User: The target is a glyoxalase/fosfomycin resistance/dioxygenase domain-containing protein from a Chloroflexia bacterium, and the binder is an 89-residue minibinder.
Target sequence: MKQFHHIGLPAENQETPIDGEFWVEGGKLWLTNPDHHPQRVEWLRYAPGHDRDPRFRDHPHICYEVDDIHTAVEGKTIVRPIGDMGDPPFALAAFTGEDGILVEYIQVTGKRRWFDAPLEG
Starting binder, the first baseline: SDIIFSIIARLRFLLQAAKALKDDGLAKIVEEFLDKVDSSSDSDDDDDFDEAFDEFDDAFEKYLEENPDPNSELLRRLLDFRLRRARRR

Predicted complex (target, then binder):
């Protein structure tokens, strides 16, 4: 199964905090929770010194929740390989490049639904 | 050119976003343009692309003005923020 999860948008102003943002240490960025946005937008605001891949910083992405992330990425151009999402992990995530579009797939593995939810222990 | 490729890539994203937000009317407008570009790929005439894109741009703006809802406004922002301002017209 493939279900629309969120639209990821880099913040228009990377220096101004966004209402509802929270820090995610593993990515060196502030995120918002798409559950709190009526169009399921995740805003991304990157801290200085994040210089790995400008494609994440400069482009929107669309994310789908899937039952099997390995099947979802099969045969596609990999931008970021399957890896743990969150610390401790609550999902697997991967990014592909599909027809010039940055696409994210997530497979939920825990009870926590997003980075700002309380840890389940 | 690199600008044409960038415009097409952004419109492909807009199509996926429109489908995800269930904006079928906008999805159809974007899809019809992308189909035209794909059908004329044997032609390297940039003037034909520019004319087709200008027609798309007018249809897109008119559709959004006639259908003012929050999903349509987000989709306008996705297109307007980078692609239109990148063109030198």
């Amino acid at each position: 199964m493939k279900q629309f999860h969120h639209i990821g948008l880099p913040a228009e102003n990377q220096e101004t905090p966004i209402d509802g943002e929270f820090w995610v240490e593993g990515g060196k960025l502030w995120l918002t929770n798409p559950d709190h946005h009526p169009q399921r937008v995740e805003w991304l605001r990157y801290a200085p010194g994040h210089d790995r891949d400008p494609r994440f910083r400069d482009h929107p992405h669309i994310c789908y929740e899937v039952d099997d992330i390995h099947t979802a990425v099969e045969g596609k151009t990999i931008v970021r390989p399957i890896g743990d999402m969150g610390d401790p992990p609550f999902a697997l995530a991967a990014f592909t490049g599909e027809d010039g579009i940055l696409v994210e797939y997530i497979q939920v593995t825990g009870k926590r639904r997003w980075f700002d939810a309380p840890l389940e222990g | 050119s690199d600008i044409i490729f960038s415009i097409i890539a952004r419109l492909r994203f807009l199509l996926q976003a429109a489908k995800a937000l269930k904006d079928d009317g906008l999805a159809k407008i974007v899809e019809e343009f992308l189909d035209k570009v794909d059908s004329s790929s044997d032609s390297d005439d940039d003037d034909d692309f520019d004319e087709a894109f200008d027609e798309f741009d007018d249809a897109f703006e008119k559709y959004l003005e006639e259908n003012p809802d929050p999903n349509s406004e987000l989709l306008r922002r996705l297109l307007d923020f980078r692609l239109r301002r990148a063109r030198r017209r």
The structures and binding outcomes we discuss are all computed predictions; nothing here has been measured.
The first step is leucine 21 to valine, in the binder's helix 1. Does it undermine what the baseline already does well against the target?

Model: Yes, it undermines it badly: predicted binding is far weaker, so the starting design remains the baseline. Leu21 packs against the target's Gln39. Val21 loses that and rests on the target's Phe4 instead. Elsewhere, binder arginines pick up contacts: Arg82 with Pro60, and Arg84 and Arg85 in salt bridges with Glu12 and Asp58. These don't rescue the prediction. A likely reason is valine's smaller side chain, which fills less of the space leucine occupied.

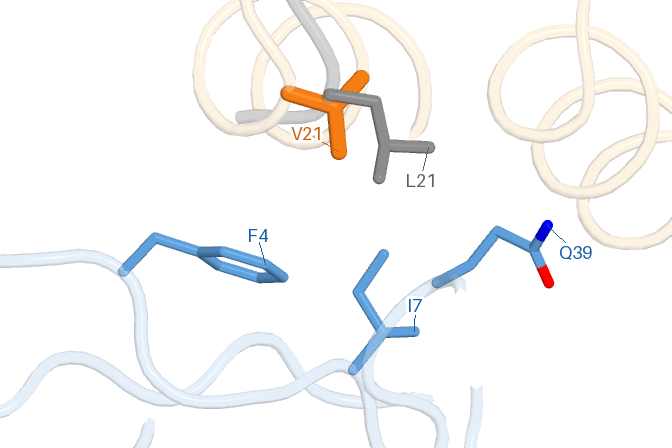
Leucine 21 to valine, with the old side chain in gray, the new one in orange and the target's Phe4, Ile7 and Gln39 in blue. Only one of the repeated predictions is pictured each time, with dashes for its possible hydrogen bonds; a bond that most other predictions lack is treated as absent in the text.

User: Next is phenylalanine 13 to tyrosine, also in helix 1. What would you expect if it were applied to the binder and tested against the target?

Model: Expect much weaker binding, going by the prediction; the baseline doesn't move. Phe13 lies against a mostly greasy patch of the target: Pro60, His61, Ile62 and Ile101. Tyr13 can't be placed reliably, so there are no new contacts to compare. Tyrosine is still aromatic but adds a polar hydroxyl, which probably suits such a patch poorly.

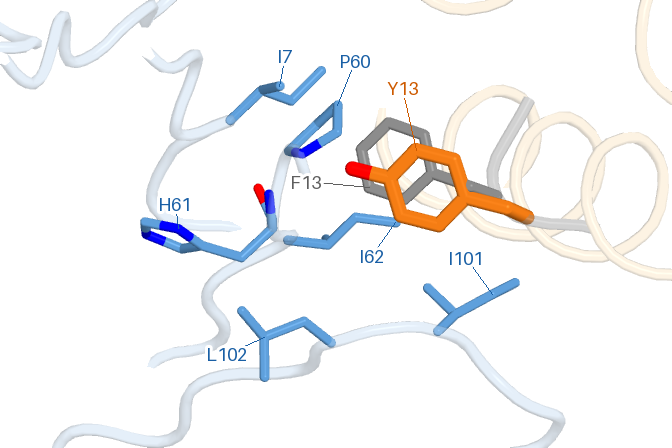
Phenylalanine 13 to tyrosine, shown with the target's Ile7, Pro60, His61, Ile62, Ile101 and Leu102.

User: This step makes two changes: phenylalanine 13 to tryptophan, and leucine 74 to aspartate in helix 4. I'm worried the pair might wreck binding. Should I be?

Model: Yes, binding is predicted to worsen, though not as drastically as with Tyr13. The starting design stays the baseline. Trp13 actually gains contacts: it keeps Phe13's four partners, adds the target's Ile7 and Leu9, and its side chain hydrogen-bonds to the backbone of His61. At the other site, Leu74 packs on the target's Gln39 and Val41, while Asp74 only grazes His37. The binder's Asn71 also loses its hydrogen bond to Gln39. Putting a charged side chain where a greasy one packed is a plausible cause, but the two changes came together, so neither can be blamed with certainty.

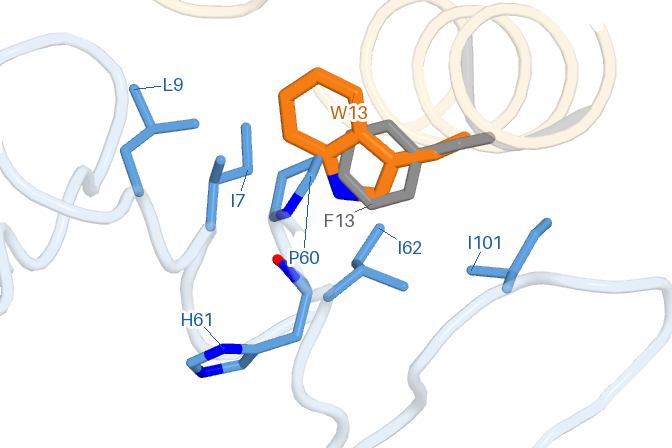
Phenylalanine 13 to tryptophan, beside the target's Ile7, Leu9, Pro60, His61, Ile62 and Ile101.

User: Now arginine 12 to lysine, in helix 1. Does that undermine what the baseline already does well?

Model: Yes, it does: the predicted binding is weaker, and the baseline is unchanged. Arg12 packs against the target's Asp99 and Ile101. Lys12 is near the same two residues but makes only marginal contact. Both side chains are positive, so charge alone doesn't explain the drop. Arginine's larger, flatter end group probably covers this spot better.

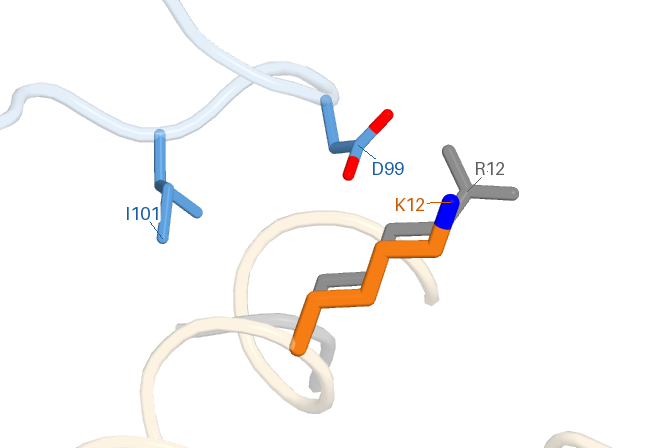
Arginine 12 to lysine, with the target's Asp99 and Ile101.

User: Two changes again: arginine 12 to glutamate, and leucine 78 to tyrosine in helix 4. What would you expect against the target?

Model: Expect far weaker binding, according to the prediction, so the starting design is kept. Before the step, Arg12 packs on Asp99 and Ile101, and Leu78 packs on the target's Leu9. Afterwards neither new side chain has a dependable position. Glutamate would bring a negative charge towards the negative Asp99, a likely problem, but the step can't separate that from the loss of Leu78.

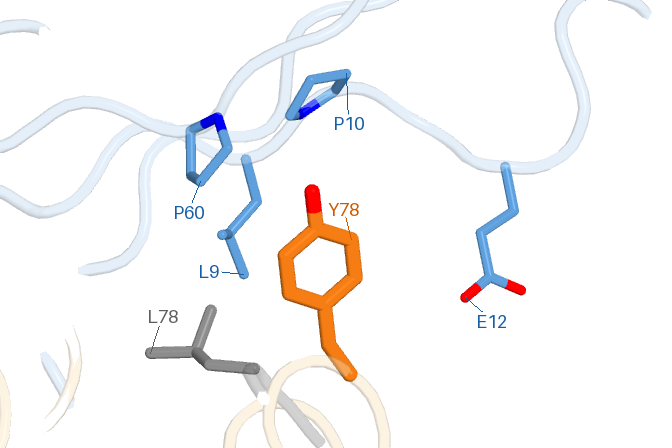
Leucine 78 to tyrosine, with the target's Leu9, Pro10, Glu12 and Pro60.

User: Then leucine 74 to phenylalanine, in helix 4. I'm worried it might wreck binding. Should I be?

Model: No, it should enhance it: binding is predicted to be stronger, and Phe74 joins the baseline. Leu74 packs on the target's Gln39 and Val41. Phe74 keeps both and reaches Leu9 as well. The larger aromatic side chain probably covers more of this largely greasy surface.

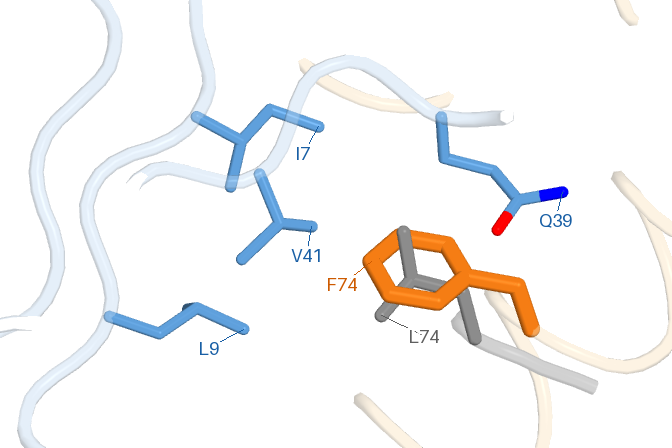
Leucine 74 to phenylalanine, among the target's Ile7, Leu9, Gln39 and Val41.

User: With Phe74 in place, the next step is arginine 77 to methionine, in the same helix. Does it undermine what the baseline does well?

Model: No, it keeps pace; predicted binding is about the same, and Arg77 is retained. Neither arginine nor methionine holds a lasting contact with the target here. That fits the flat result: swapping a charged side chain for a greasy one matters little if neither is engaged.

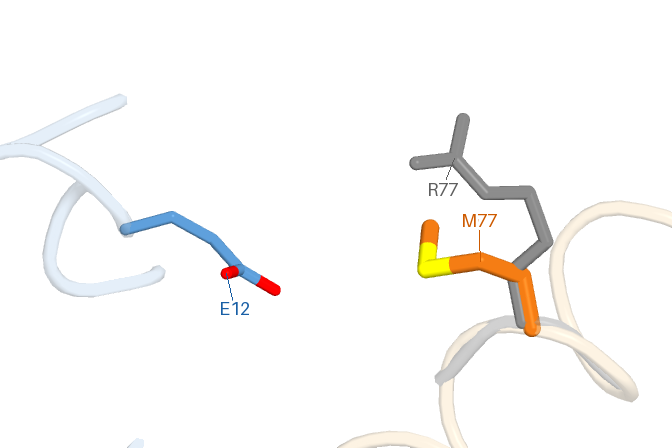
Arginine 77 to methionine, with the target's Glu12 nearby.

User: What would you expect from proline 70 to arginine, also in helix 4?

Model: Expect much weaker binding, by the prediction. The baseline keeps Pro70. The residue itself explains little, since proline and arginine both just brush the target's Gln39. The differences are around it: Asn71 loses its hydrogen bond to Gln39 and Phe81 comes off Glu12, while Ala17 gains Ile7 and Leu78 gains Pro60. Replacing a rigid proline with a long, charged side chain may disturb how helix 4 sits, but the contacts don't prove it.

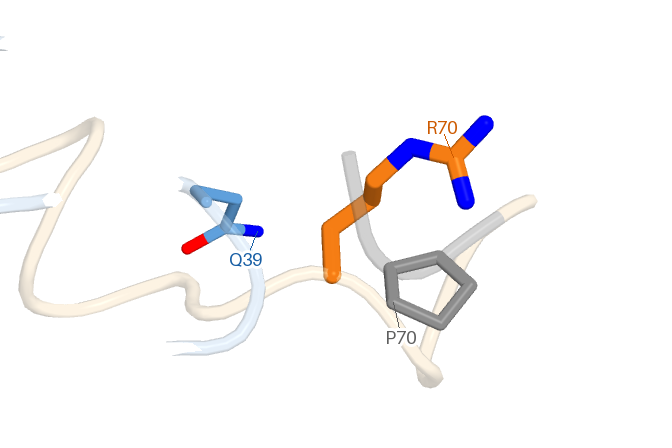
Proline 70 to arginine, with the target's Gln39.

User: A paired step follows: alanine 20 to leucine in helix 1, and asparagine 71 to glycine in helix 4. I'm worried these might wreck binding. Should I be?

Model: Yes, binding is predicted to worsen by a wide margin, so both changes are dropped. Ala20 packs on the target's Phe4; Leu20 touches Phe4 and Ile62. Asn71 hydrogen-bonds to Gln39, whereas Gly71, with no side chain to offer, scarcely meets it. The lost hydrogen bond could matter, and so could the bulkier residue at 20. This step alone can't tell them apart.

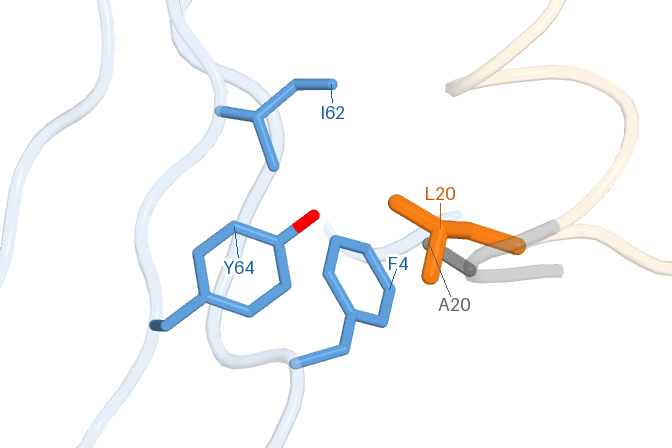
Alanine 20 to leucine, with the target's Phe4, Ile62 and Tyr64.

User: Back to position 13, with phenylalanine to leucine. Does this undermine what the baseline does well?

Model: Yes, severely: predicted binding is far weaker, and Phe13 stays. In the current baseline, Phe13 packs on the target's Ile7, Pro60, His61, Ile62 and Ile101. Leu13 has no trustworthy placement. Leucine is greasy too, so greasiness alone seems not to be enough here; the loss of the aromatic ring is the likely difference.

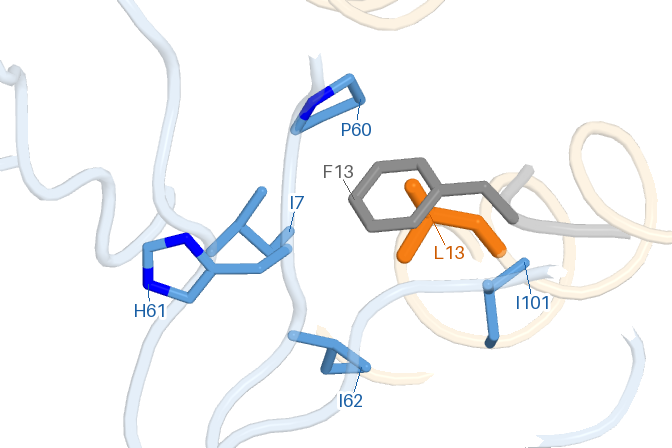
Phenylalanine 13 to leucine, with the target's Ile7, Pro60, His61, Ile62 and Ile101.

User: Next is alanine 9 to isoleucine, near the start of helix 1. What would you expect against the target?

Model: Expect stronger binding, probably; the prediction improves, and Ile9 is carried forward alongside Phe74. Ala9 makes only faint contact with the target's Gly100 and Ile101, while Ile9 packs properly on Gly100. Nearby, the side chain of Arg12 gains a hydrogen bond to the backbone of Asp99. A larger greasy side chain plausibly fills space that alanine left open.

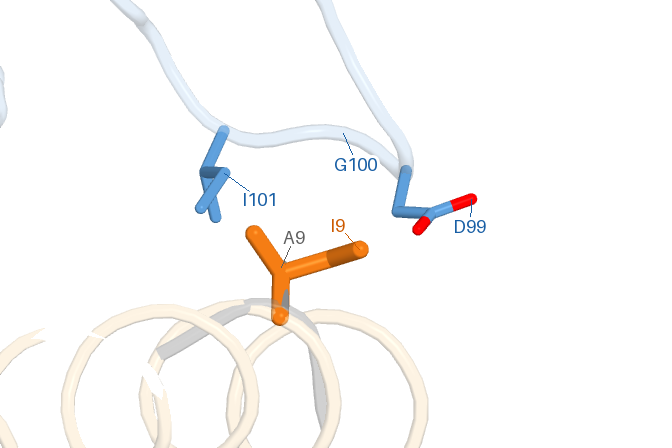
Alanine 9 to isoleucine, with the target's Asp99, Gly100 and Ile101.

User: On that updated baseline, alanine 20 to leucine comes back, this time alone. I'm worried it might wreck binding. Should I be?

Model: Yes, binding is again predicted to be far weaker, and Ala20 is kept. So Leu20 is harmful without any change at Asn71. Leu20 packs on Phe4 and adds Ile62, yet its neighbours lose out: Arg12 comes off Asp99, Gln16 off Ile101 and Leu21 off Phe4. The extra bulk probably crowds a close-fitting part of helix 1, costing more than it gains.

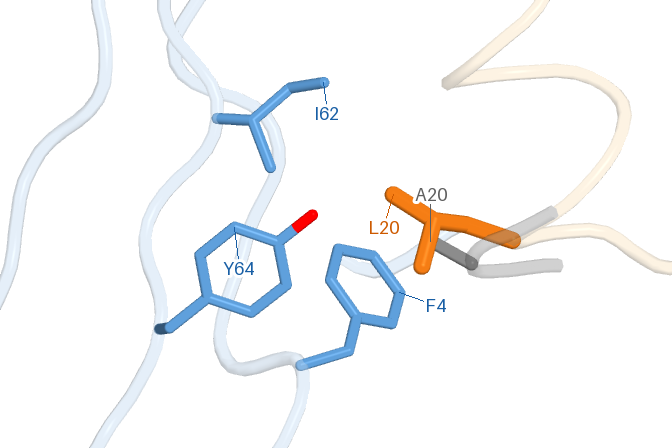
Alanine 20 to leucine as a single change, with the target's Phe4, Ile62 and Tyr64.

User: The next step is aspartate 23 to glutamine, in the loop after helix 1. Does it undermine the baseline's strengths?

Model: No, it keeps pace, with predicted binding roughly level; Asp23 stays. Neither side chain has a stable contact with the target, so removing the negative charge has little to act on. Phe74 does lose its contact with Leu9 in this model, without a noticeable cost.

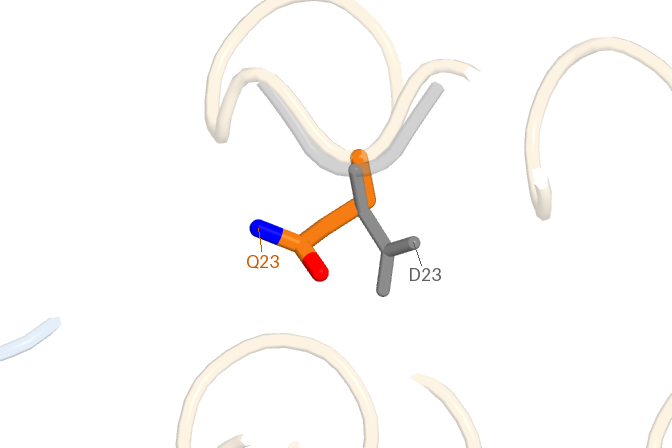
Aspartate 23 to glutamine, with no target residue close enough to draw.

User: What would you expect from glutamate 31 to lysine, in helix 2?

Model: Expect roughly unchanged binding, as predicted, and no change of baseline. Even reversing the charge does little, probably because residue 31 has no firm contact with the target either way. Phe74 picks up Ile7 in this model, but the overall prediction doesn't shift with it.

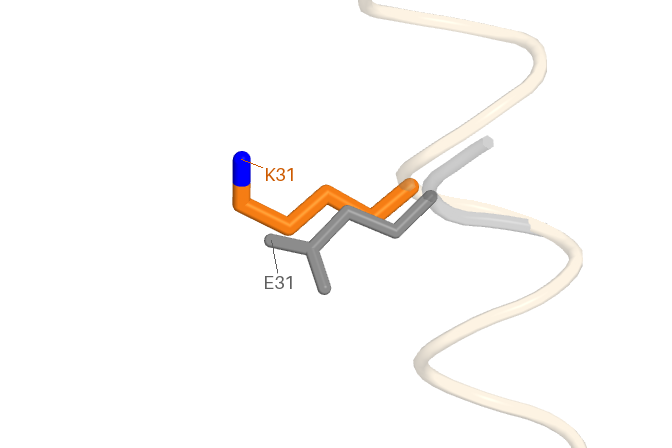
Glutamate 31 to lysine, with no target residue within drawing distance.

User: Two changes now: arginine 10 to phenylalanine in helix 1, and glutamate 61 to aspartate in helix 3. I'm worried they might wreck binding. Should I be?

Model: No, together they should enhance it: predicted binding is stronger, and both enter the baseline. Arg10 has no lasting target contact in the preceding baseline, while Phe10 packs on Pro60. Residue 61 stays away from the target before and after. Phe13 gains Leu9 but loses Ile62, and Phe74 trades Leu9 for His37. An aromatic ring against proline is a sensible source of the gain, though the changes weren't tried separately.

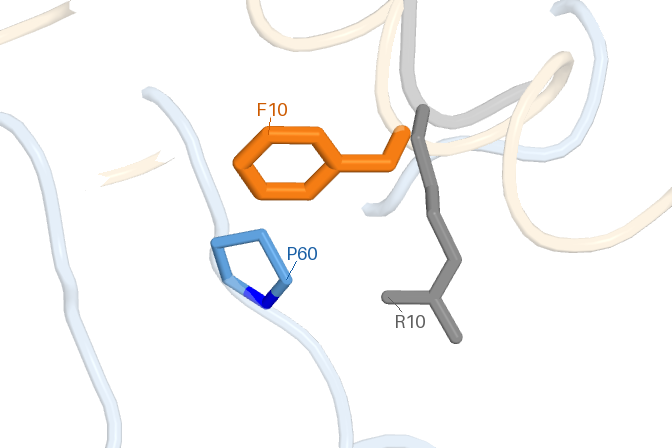
Arginine 10 to phenylalanine, with the target's Pro60.

User: And aspartate 24 to glutamine, at helix 2? Does it undermine what this baseline does well?

Model: No, it keeps pace; binding is predicted to be about the same, so Asp24 remains. Neither aspartate nor glutamine touches the target steadily, which fits the lack of effect.

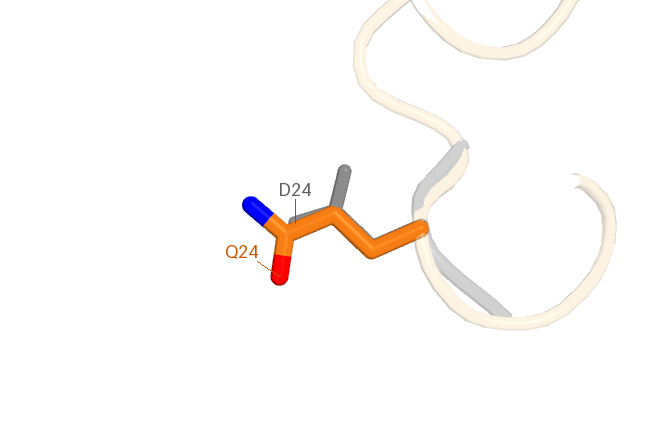
Aspartate 24 to glutamine, with no target residue near enough to draw.

User: Which design is best overall, then?

Model: The baseline with Ile9, Phe10, Asp61 and Phe74, which is predicted to bind far better than the starting design.
Best design: SDIIFSIIIFLRFLLQAAKALKDDGLAKIVEEFLDKVDSSSDSDDDDDFDEAFDEFDDAFDKYLEENPDPNSEFLRRLLDFRLRRARRR

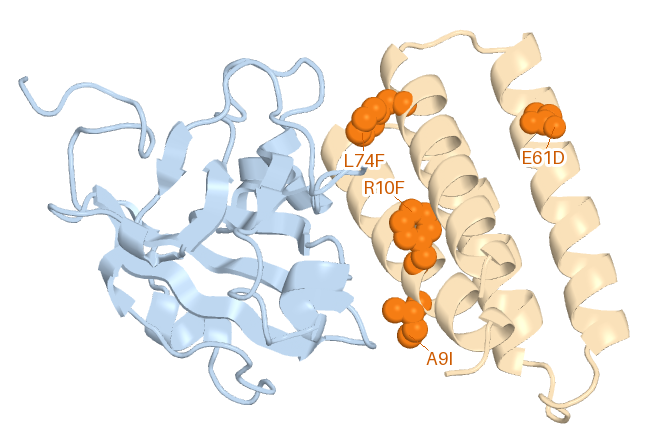
The whole complex, with the target in pale blue, the binder in pale orange and the side chains that differ from the start as orange spheres.

User: So what does this target want from a binder?

Model: The predictions favor two helices, 1 and 4, meeting a mostly greasy surface with a few polar contacts.

In helix 1, position 13 wants phenylalanine, set among the target's Ile7, Leu9, Pro60 and His61. Tyrosine and leucine fare far worse; tryptophan was tried only alongside Asp74, so its own effect is unclear. Position 21 favors leucine over the smaller valine, while position 20 should stay small, as alanine. Isoleucine suits position 9, against Gly100. Phenylalanine at 10 looks good against Pro60, with the caveat that it arrived with Asp61. Position 12 favors arginine, beside Asp99; lysine is weaker, and glutamate did badly in a paired step.

In helix 4, position 74 favors a large aromatic, phenylalanine, over leucine, against His37, Gln39 and Val41. Aspartate there is suspect. Keep Pro70. Asn71's hydrogen bond to Gln39 and Leu78's packing on Leu9 look worth keeping, though neither was tested alone.

Avoid adding bulk where the fit is already close, or charge where greasy side chains pack. The single changes tried at 23, 24, 31 and 77, all without steady target contact, made little predicted difference, so those positions offer more freedom.